# Editing a nanobody against S-adenosylmethionine decarboxylase

The target is S-adenosylmethionine decarboxylase from Bacteroidota: MVANLAVTDLSKLTGFESFKNFIDMLVDQHNLCKVGEVYHDFQNGGYTGVVCLTESHLSIHTWPENQYLTFDVFLSNHLKDNRPVTRLLYQRVKEYFKATVLFEQIIDR

The starting nanobody, numbered sequentially along its chain, is: EVQLVESGGGLVQAGGSLRLSCVASGIIIIDSDMAWYRQPPGNERDWVATIYGEDLTYADSVKGRFTVSRDNAKNTLYLQMNSLEPEDTATYYCWDVFDDIWGQGTLVTVSS

In silico complex, binder last:
């Protein structure tokens, strides 16, 4: 899943810590295993993040000045069908940001 | 300002039951996505349960023993804990998922 999202409430586009806590809950809830992560706050208030999971990854980048973010989630389907979990994670992220979809694409890999 | 206050913790023997309460102000519990976490002594916080919209999910270690509920009139989230085990000993926290607000926690001690 790859997406470009627009938001009107900018409060979640600044400071990565709340997003990190939200993602950590989703990882636990869906029995995913985090093996590493990197988050960075920019001086303009936006942030970037990559979370590495045992079977996949997700990434985010926010631009508060453009009221905009990019989000990508990939879960491997090699051992089991993770498409339902991938879609649910994405739906939860849209709800977290109260986002309007500018672009989204599901890519089978 | 959002505030969450947990209560109902205490000392209980293995096999016993407790009900924890999380009273909210500044938010409406029925409209909020909430979670319970616990922190065993000397360990990291562990996810216990989430109520997200109409969805209730539980960690495998508590399924069938713990139940989450809400009382809208009291603006309160509950965690009913049955068949308690010594491994359930922890400080229990409620969490407002979207506001990223934690309560102060309530200690549960399960003796063998």

Every structure and outcome here reflects how a prediction model sees the interface, and none is a laboratory measurement.

## Trial 1

The binder's T57 hydrogen-bonds to target Q29, and its V97 rests on target F22 and M25. Its F98 touches target F22, E95 and Y96, with a backbone hydrogen bond to K12. What follows from T57->S, V97->S and F98->Y together?

A large loss is predicted, and the starting design remains the parent. No reliable pose emerges, so the three effects cannot be separated.

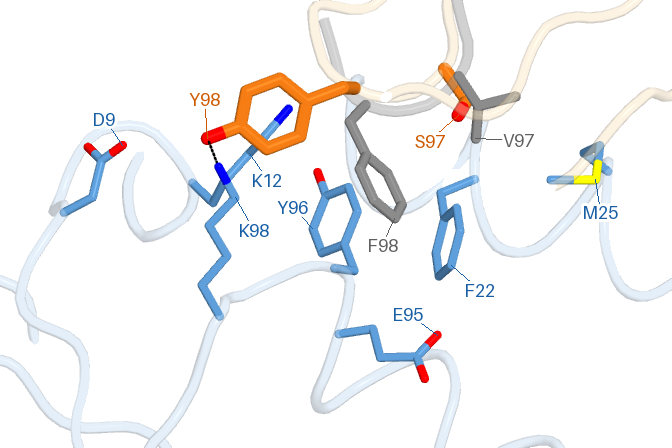
F98->Y and V97->S near target K12, F22, M25 and Y96, with old side chains gray, new ones orange and target residues blue. In every panel, a dashed line is a polar contact in that particular model; the discussion ignores those that don't recur across predictions.

## Trial 2

Binder T50 touches target M25, binder Y52 lies against target R92, and binder D100 hydrogen-bonds to target S18 and N21. How do T50->Q, Y52->V and D100->S fare?

The combination is predicted to be strongly deleterious. The nanobody cannot be placed with confidence, and any of the edits could be responsible.

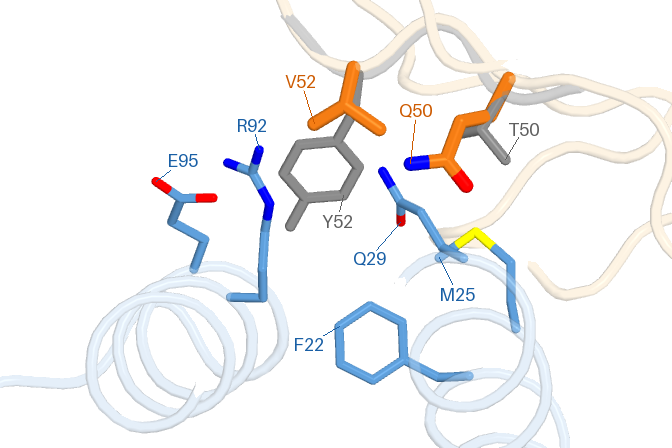
Y52->V and T50->Q, overlaid on the parent's pose near target M25, Q29 and R92.

## Trial 3

W95, in the binder's CDR3 loop, sits against target N21 and M25. What does W95->Y do?

It brings a large predicted loss and leaves the pose uncertain. Tyrosine is aromatic too, so the site probably favors tryptophan's broader surface.

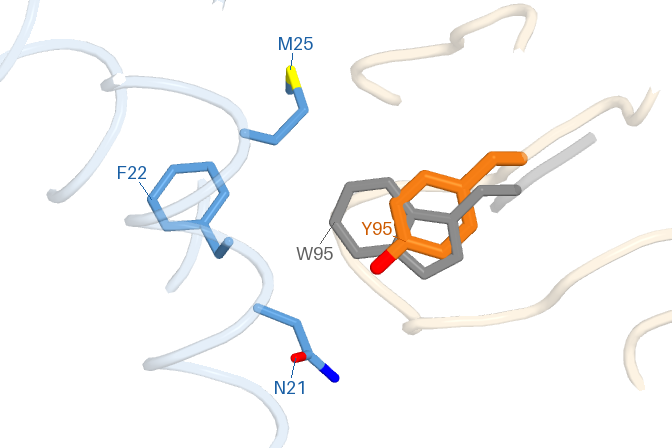
W95->Y beside target N21, F22 and M25.

## Trial 4

In CDR2, the binder's Y52 leans on target R92. What is the effect of Y52->I?

The predicted loss is large, with no dependable pose. A flat ring likely suits the arginine side chain better than branched isoleucine does.

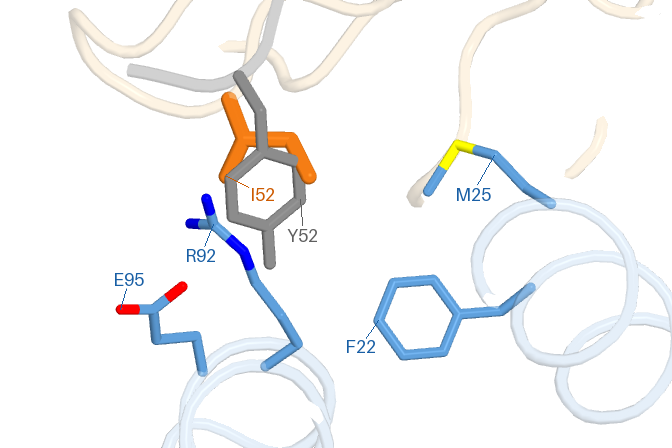
Y52->I near target M25, R92 and E95.

## Trial 5

Binder T50, also in CDR2, contacts target M25. How does T50->R compare with the parent?

It is predicted to be strongly deleterious, and no convincing complex forms. A long, positive side chain may crowd M25 or repel nearby target R92.

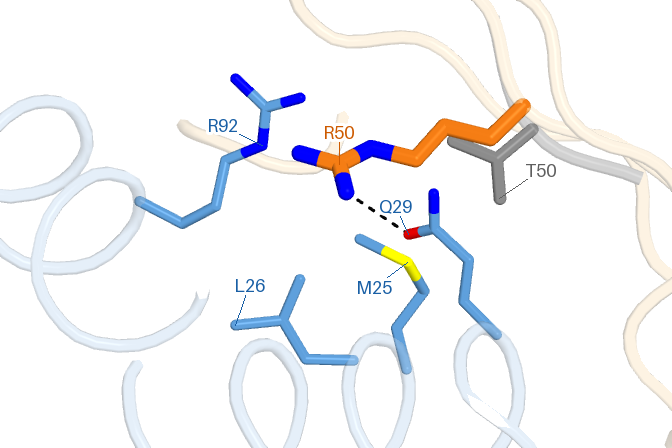
T50->R among target M25, L26, Q29 and R92.

## Trial 6

What happens with Y52->F, which removes the hydroxyl from the binder ring touching target R92?

The edit is predicted to be neutral and is not carried forward. F52 still meets R92 and also reaches target M25. Set beside the isoleucine result, this suggests that the ring matters more than its hydroxyl.

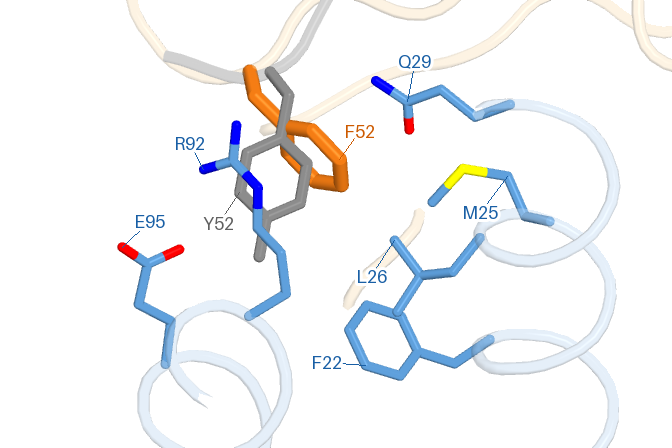
Y52->F near target M25, R92 and E95.

## Trial 7

The binder's D100, in CDR3, touches and hydrogen-bonds to target S18 and N21. What comes of D100->N?

The result is a large predicted loss, without a trustworthy pose. Asparagine is nearly the same size, which points to aspartate's charge or its two acceptor oxygens as the useful feature.

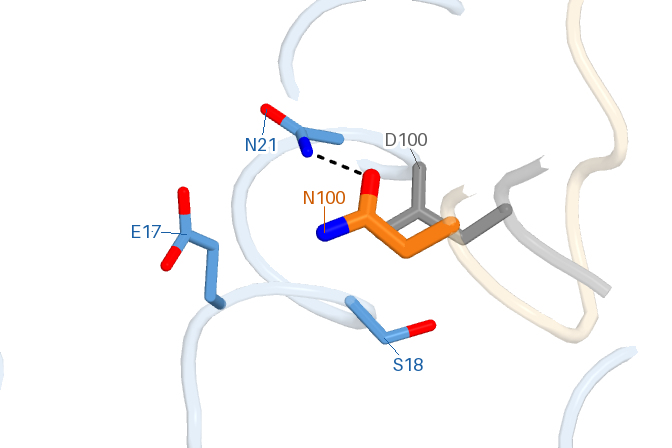
D100->N beside target E17, S18 and N21.

## Trial 8

Binder D33 in CDR1 and G53 in CDR2 have no consistent target contact. What if D33->E and G53->R accompany D100->N, at the position facing target S18 and N21?

This set is predicted to be strongly deleterious, and its placement is unresolved. D100->N alone could account for that, so little is learned about the other two edits.

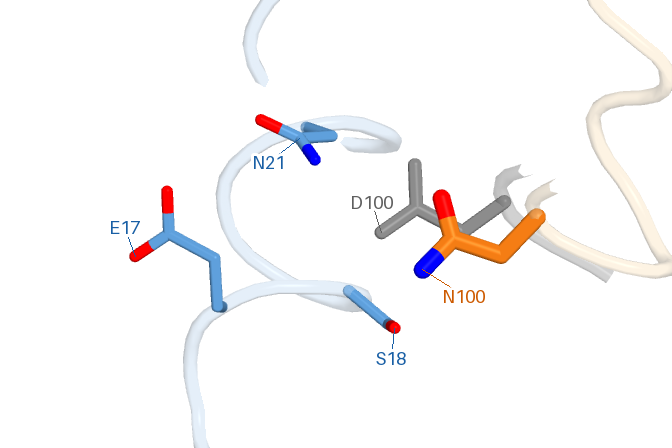
D100->N, overlaid on the parent's pose beside target E17, S18 and N21.

## Trial 9

Binder T50 meets target M25, binder T57 hydrogen-bonds to target Q29, and binder V97 touches target F22 and M25. Where do T50->V, T57->A and V97->Y lead?

They lead to a large predicted loss, with no settled pose. Removing two hydroxyls and adding bulk at position 97 are both plausible causes, but neither is isolated.

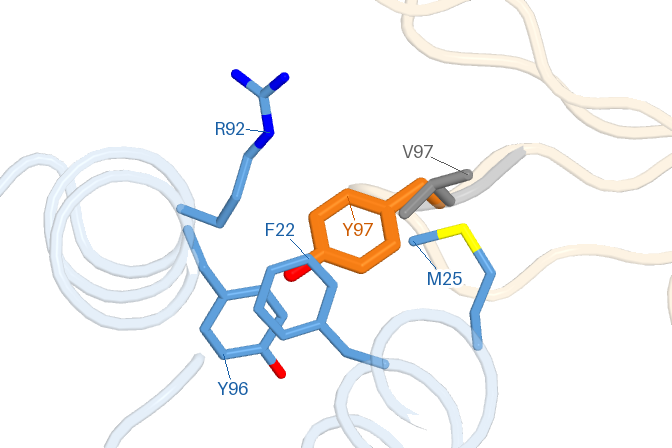
V97->Y, overlaid on the parent's pose near target F22, M25 and Y96.

## Trial 10

Binder D33 has no steady partner, while binder D55 forms a salt bridge with target R92. Binder F98 contacts target K12, F22, E95 and Y96. What do D33->M, D55->E and F98->Y do together?

They are predicted to be beneficial, and this variant becomes the parent. M33 now touches target M25, and E55 keeps the salt bridge. Y98 retains the backbone bond to K12 but packs only against Y96, and binder D100 loses its hydrogen bond to target N21. The new nonpolar contact between methionines may explain the gain, though no single edit can be credited.

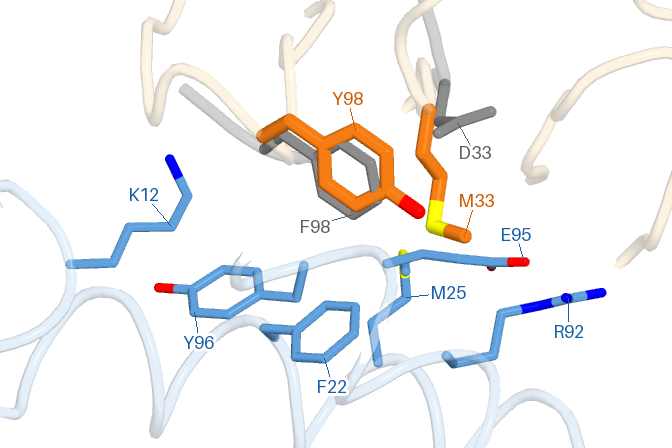
F98->Y and D33->M near target K12, F22, M25 and Y96.

## Trial 11

The binder's I29, in CDR1, makes no lasting contact with the target. Does I29->V change anything?

It gives a predicted gain and is carried into the new parent. V29 has no steady contact either, and a hydrogen bond that the previous parent makes from binder Y52 to target E95 disappears. The contacts do not explain this result.

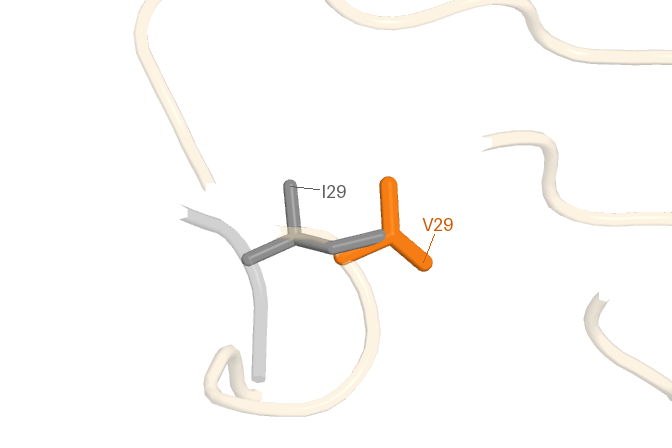
I29->V, with no target residue close enough to draw.

## Trial 12

In this parent, binder D100 hydrogen-bonds to both S18 and N21 of the target. How does D100->N fare here?

Again the predicted loss is large. N100 still touches S18, but both hydrogen bonds are gone, supporting the idea that the carboxylate secures this part of the interface.

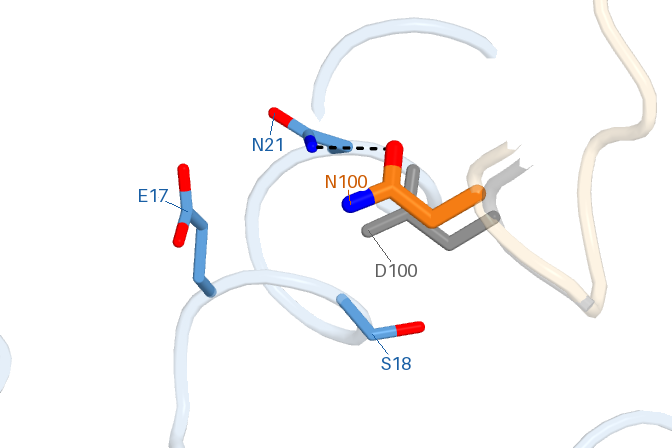
D100->N near target E17, S18 and N21.

## Trial 13

Binder M33 touches target M25, and binder W95 touches target N21 and M25. Binder Y98 now rests on target F22, E95 and Y96, hydrogen-bonding to K12 and E95. What results from M33->H, W95->K and Y98->F?

Together they are predicted to be strongly deleterious, and no credible pose remains. Placing polar or charged groups around the nonpolar M25 is a possible cause, although the edits are not tested separately.

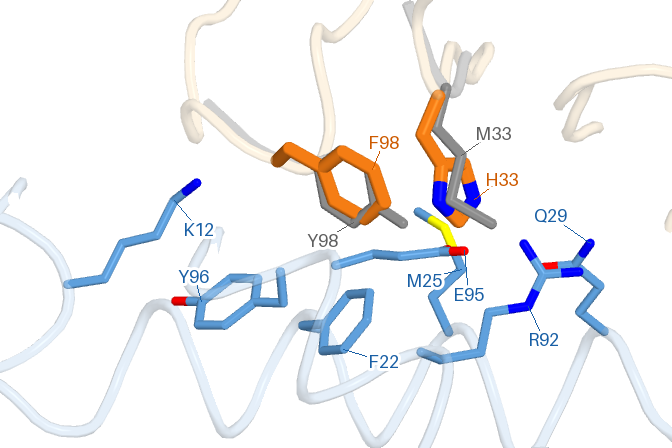
Y98->F and M33->H near target F22, M25, E95 and Y96.

## Trial 14

Binder W95 spans target N21 and M25. What is the consequence of W95->V?

The edit is predicted to be deleterious. V95 keeps M25 but loses N21. Elsewhere, binder T50 gains contact with target Q29, and binder Y52 touches and hydrogen-bonds to target E95. These additions apparently cannot make up for tryptophan's broad ring.

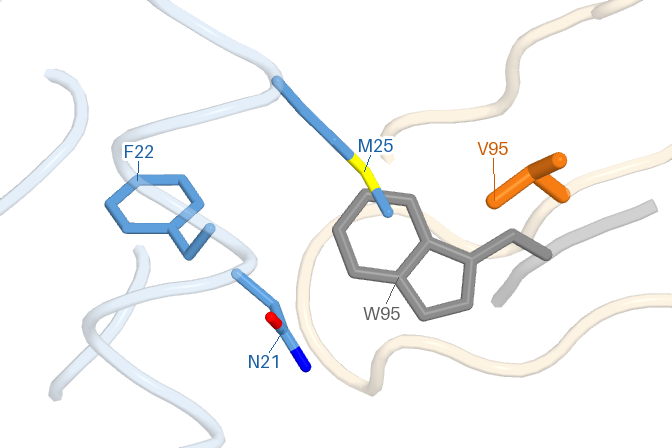
W95->V beside target N21, F22 and M25.

## Trial 15

In CDR3, binder V97 lies against target F22 and M25. How does V97->F turn out?

A large predicted loss follows, with no clear placement of the nanobody. Phenylalanine keeps the position nonpolar, so its size is the likelier problem.

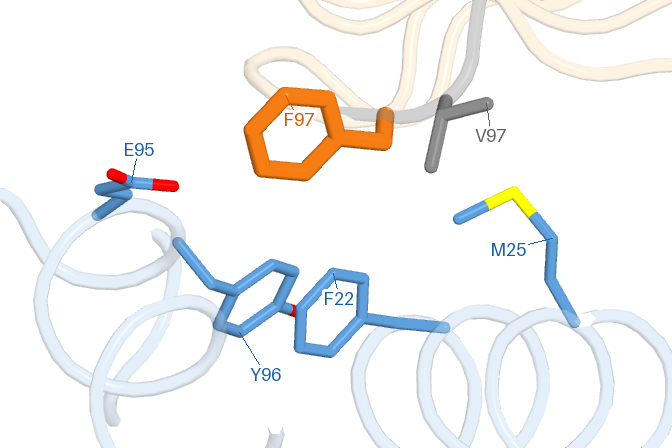
V97->F among target F22, M25, E95 and Y96.

## Trial 16

Binder E55, in CDR2, forms a salt bridge with target R92. What does E55->L bring?

It is predicted to be strongly deleterious, leaving the pose in doubt. Leucine cannot pair with arginine's charge as aspartate and glutamate both do, which probably explains the loss.

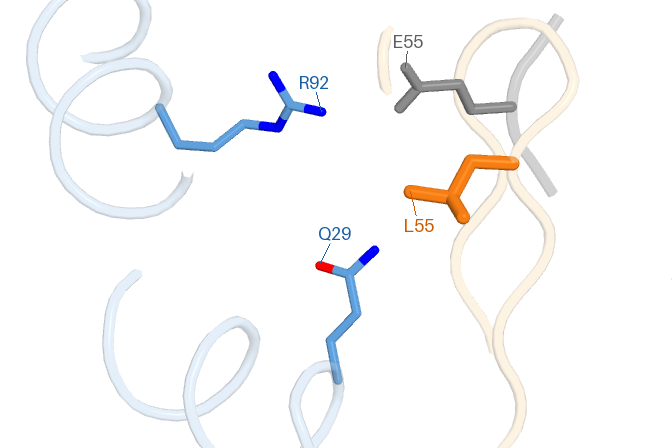
E55->L near target Q29 and R92.

## Trial 17

Binder V97 contacts target F22 and M25. What happens when V97->S is made alone in this parent?

The edit is predicted to be beneficial and is kept. S97 touches only F22, while binder M33 adds contacts with target F22 and R92, and binder Y52 regains its hydrogen bond to target E95. In exchange, binder Y37 loses target M25, and binder Y98 loses E95.

A smaller residue may let its neighbors settle against the target, consistent with the losses in variants carrying phenylalanine or tyrosine here. The loss in trial 1 may therefore reflect the accompanying edits or the different parent.

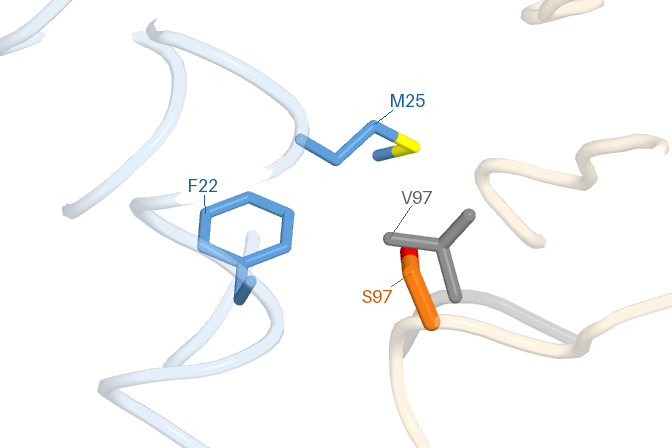
V97->S beside target F22 and M25.

## What the predictions favor

The best design carries I29->V, D33->M, D55->E, V97->S and F98->Y, for a large predicted gain over the start and a confidently modelled interface: EVQLVESGGGLVQAGGSLRLSCVASGIIVIDSMMAWYRQPPGNERDWVATIYGEELTYADSVKGRFTVSRDNAKNTLYLQMNSLEPEDTATYYCWDSYDDIWGQGTLVTVSS

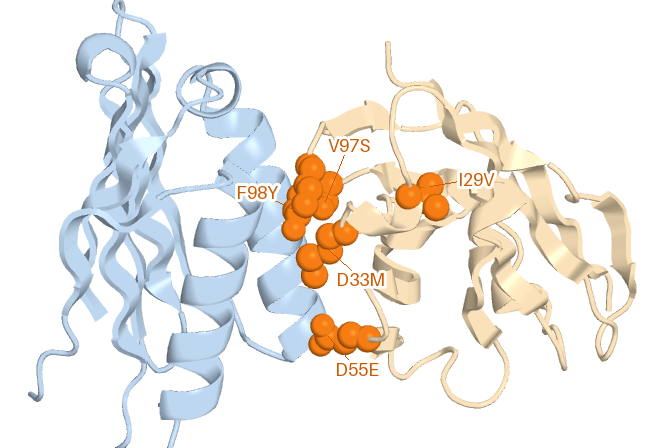
The final complex, with the target pale blue, the binder pale orange and the changed side chains as orange spheres.

The predictions favor a binder that covers the target's helical surface around F22 and M25. On the binder, that means a broad tryptophan at 95 and a small residue at 97, with M33 and T50 also lying against M25. Position 52 favors an aromatic ring against target R92, while binder Y98 meets target F22 and Y96 and makes a backbone hydrogen bond with K12.

Polar contacts complete the interface: binder D100 with target S18 and N21, an acidic binder residue at 55 with target R92, and binder T57, never edited alone, with target Q29. The predictions argue against neutralizing either acid, replacing W95, removing the ring at 52, or placing arginine at 50 or a bulky ring at 97.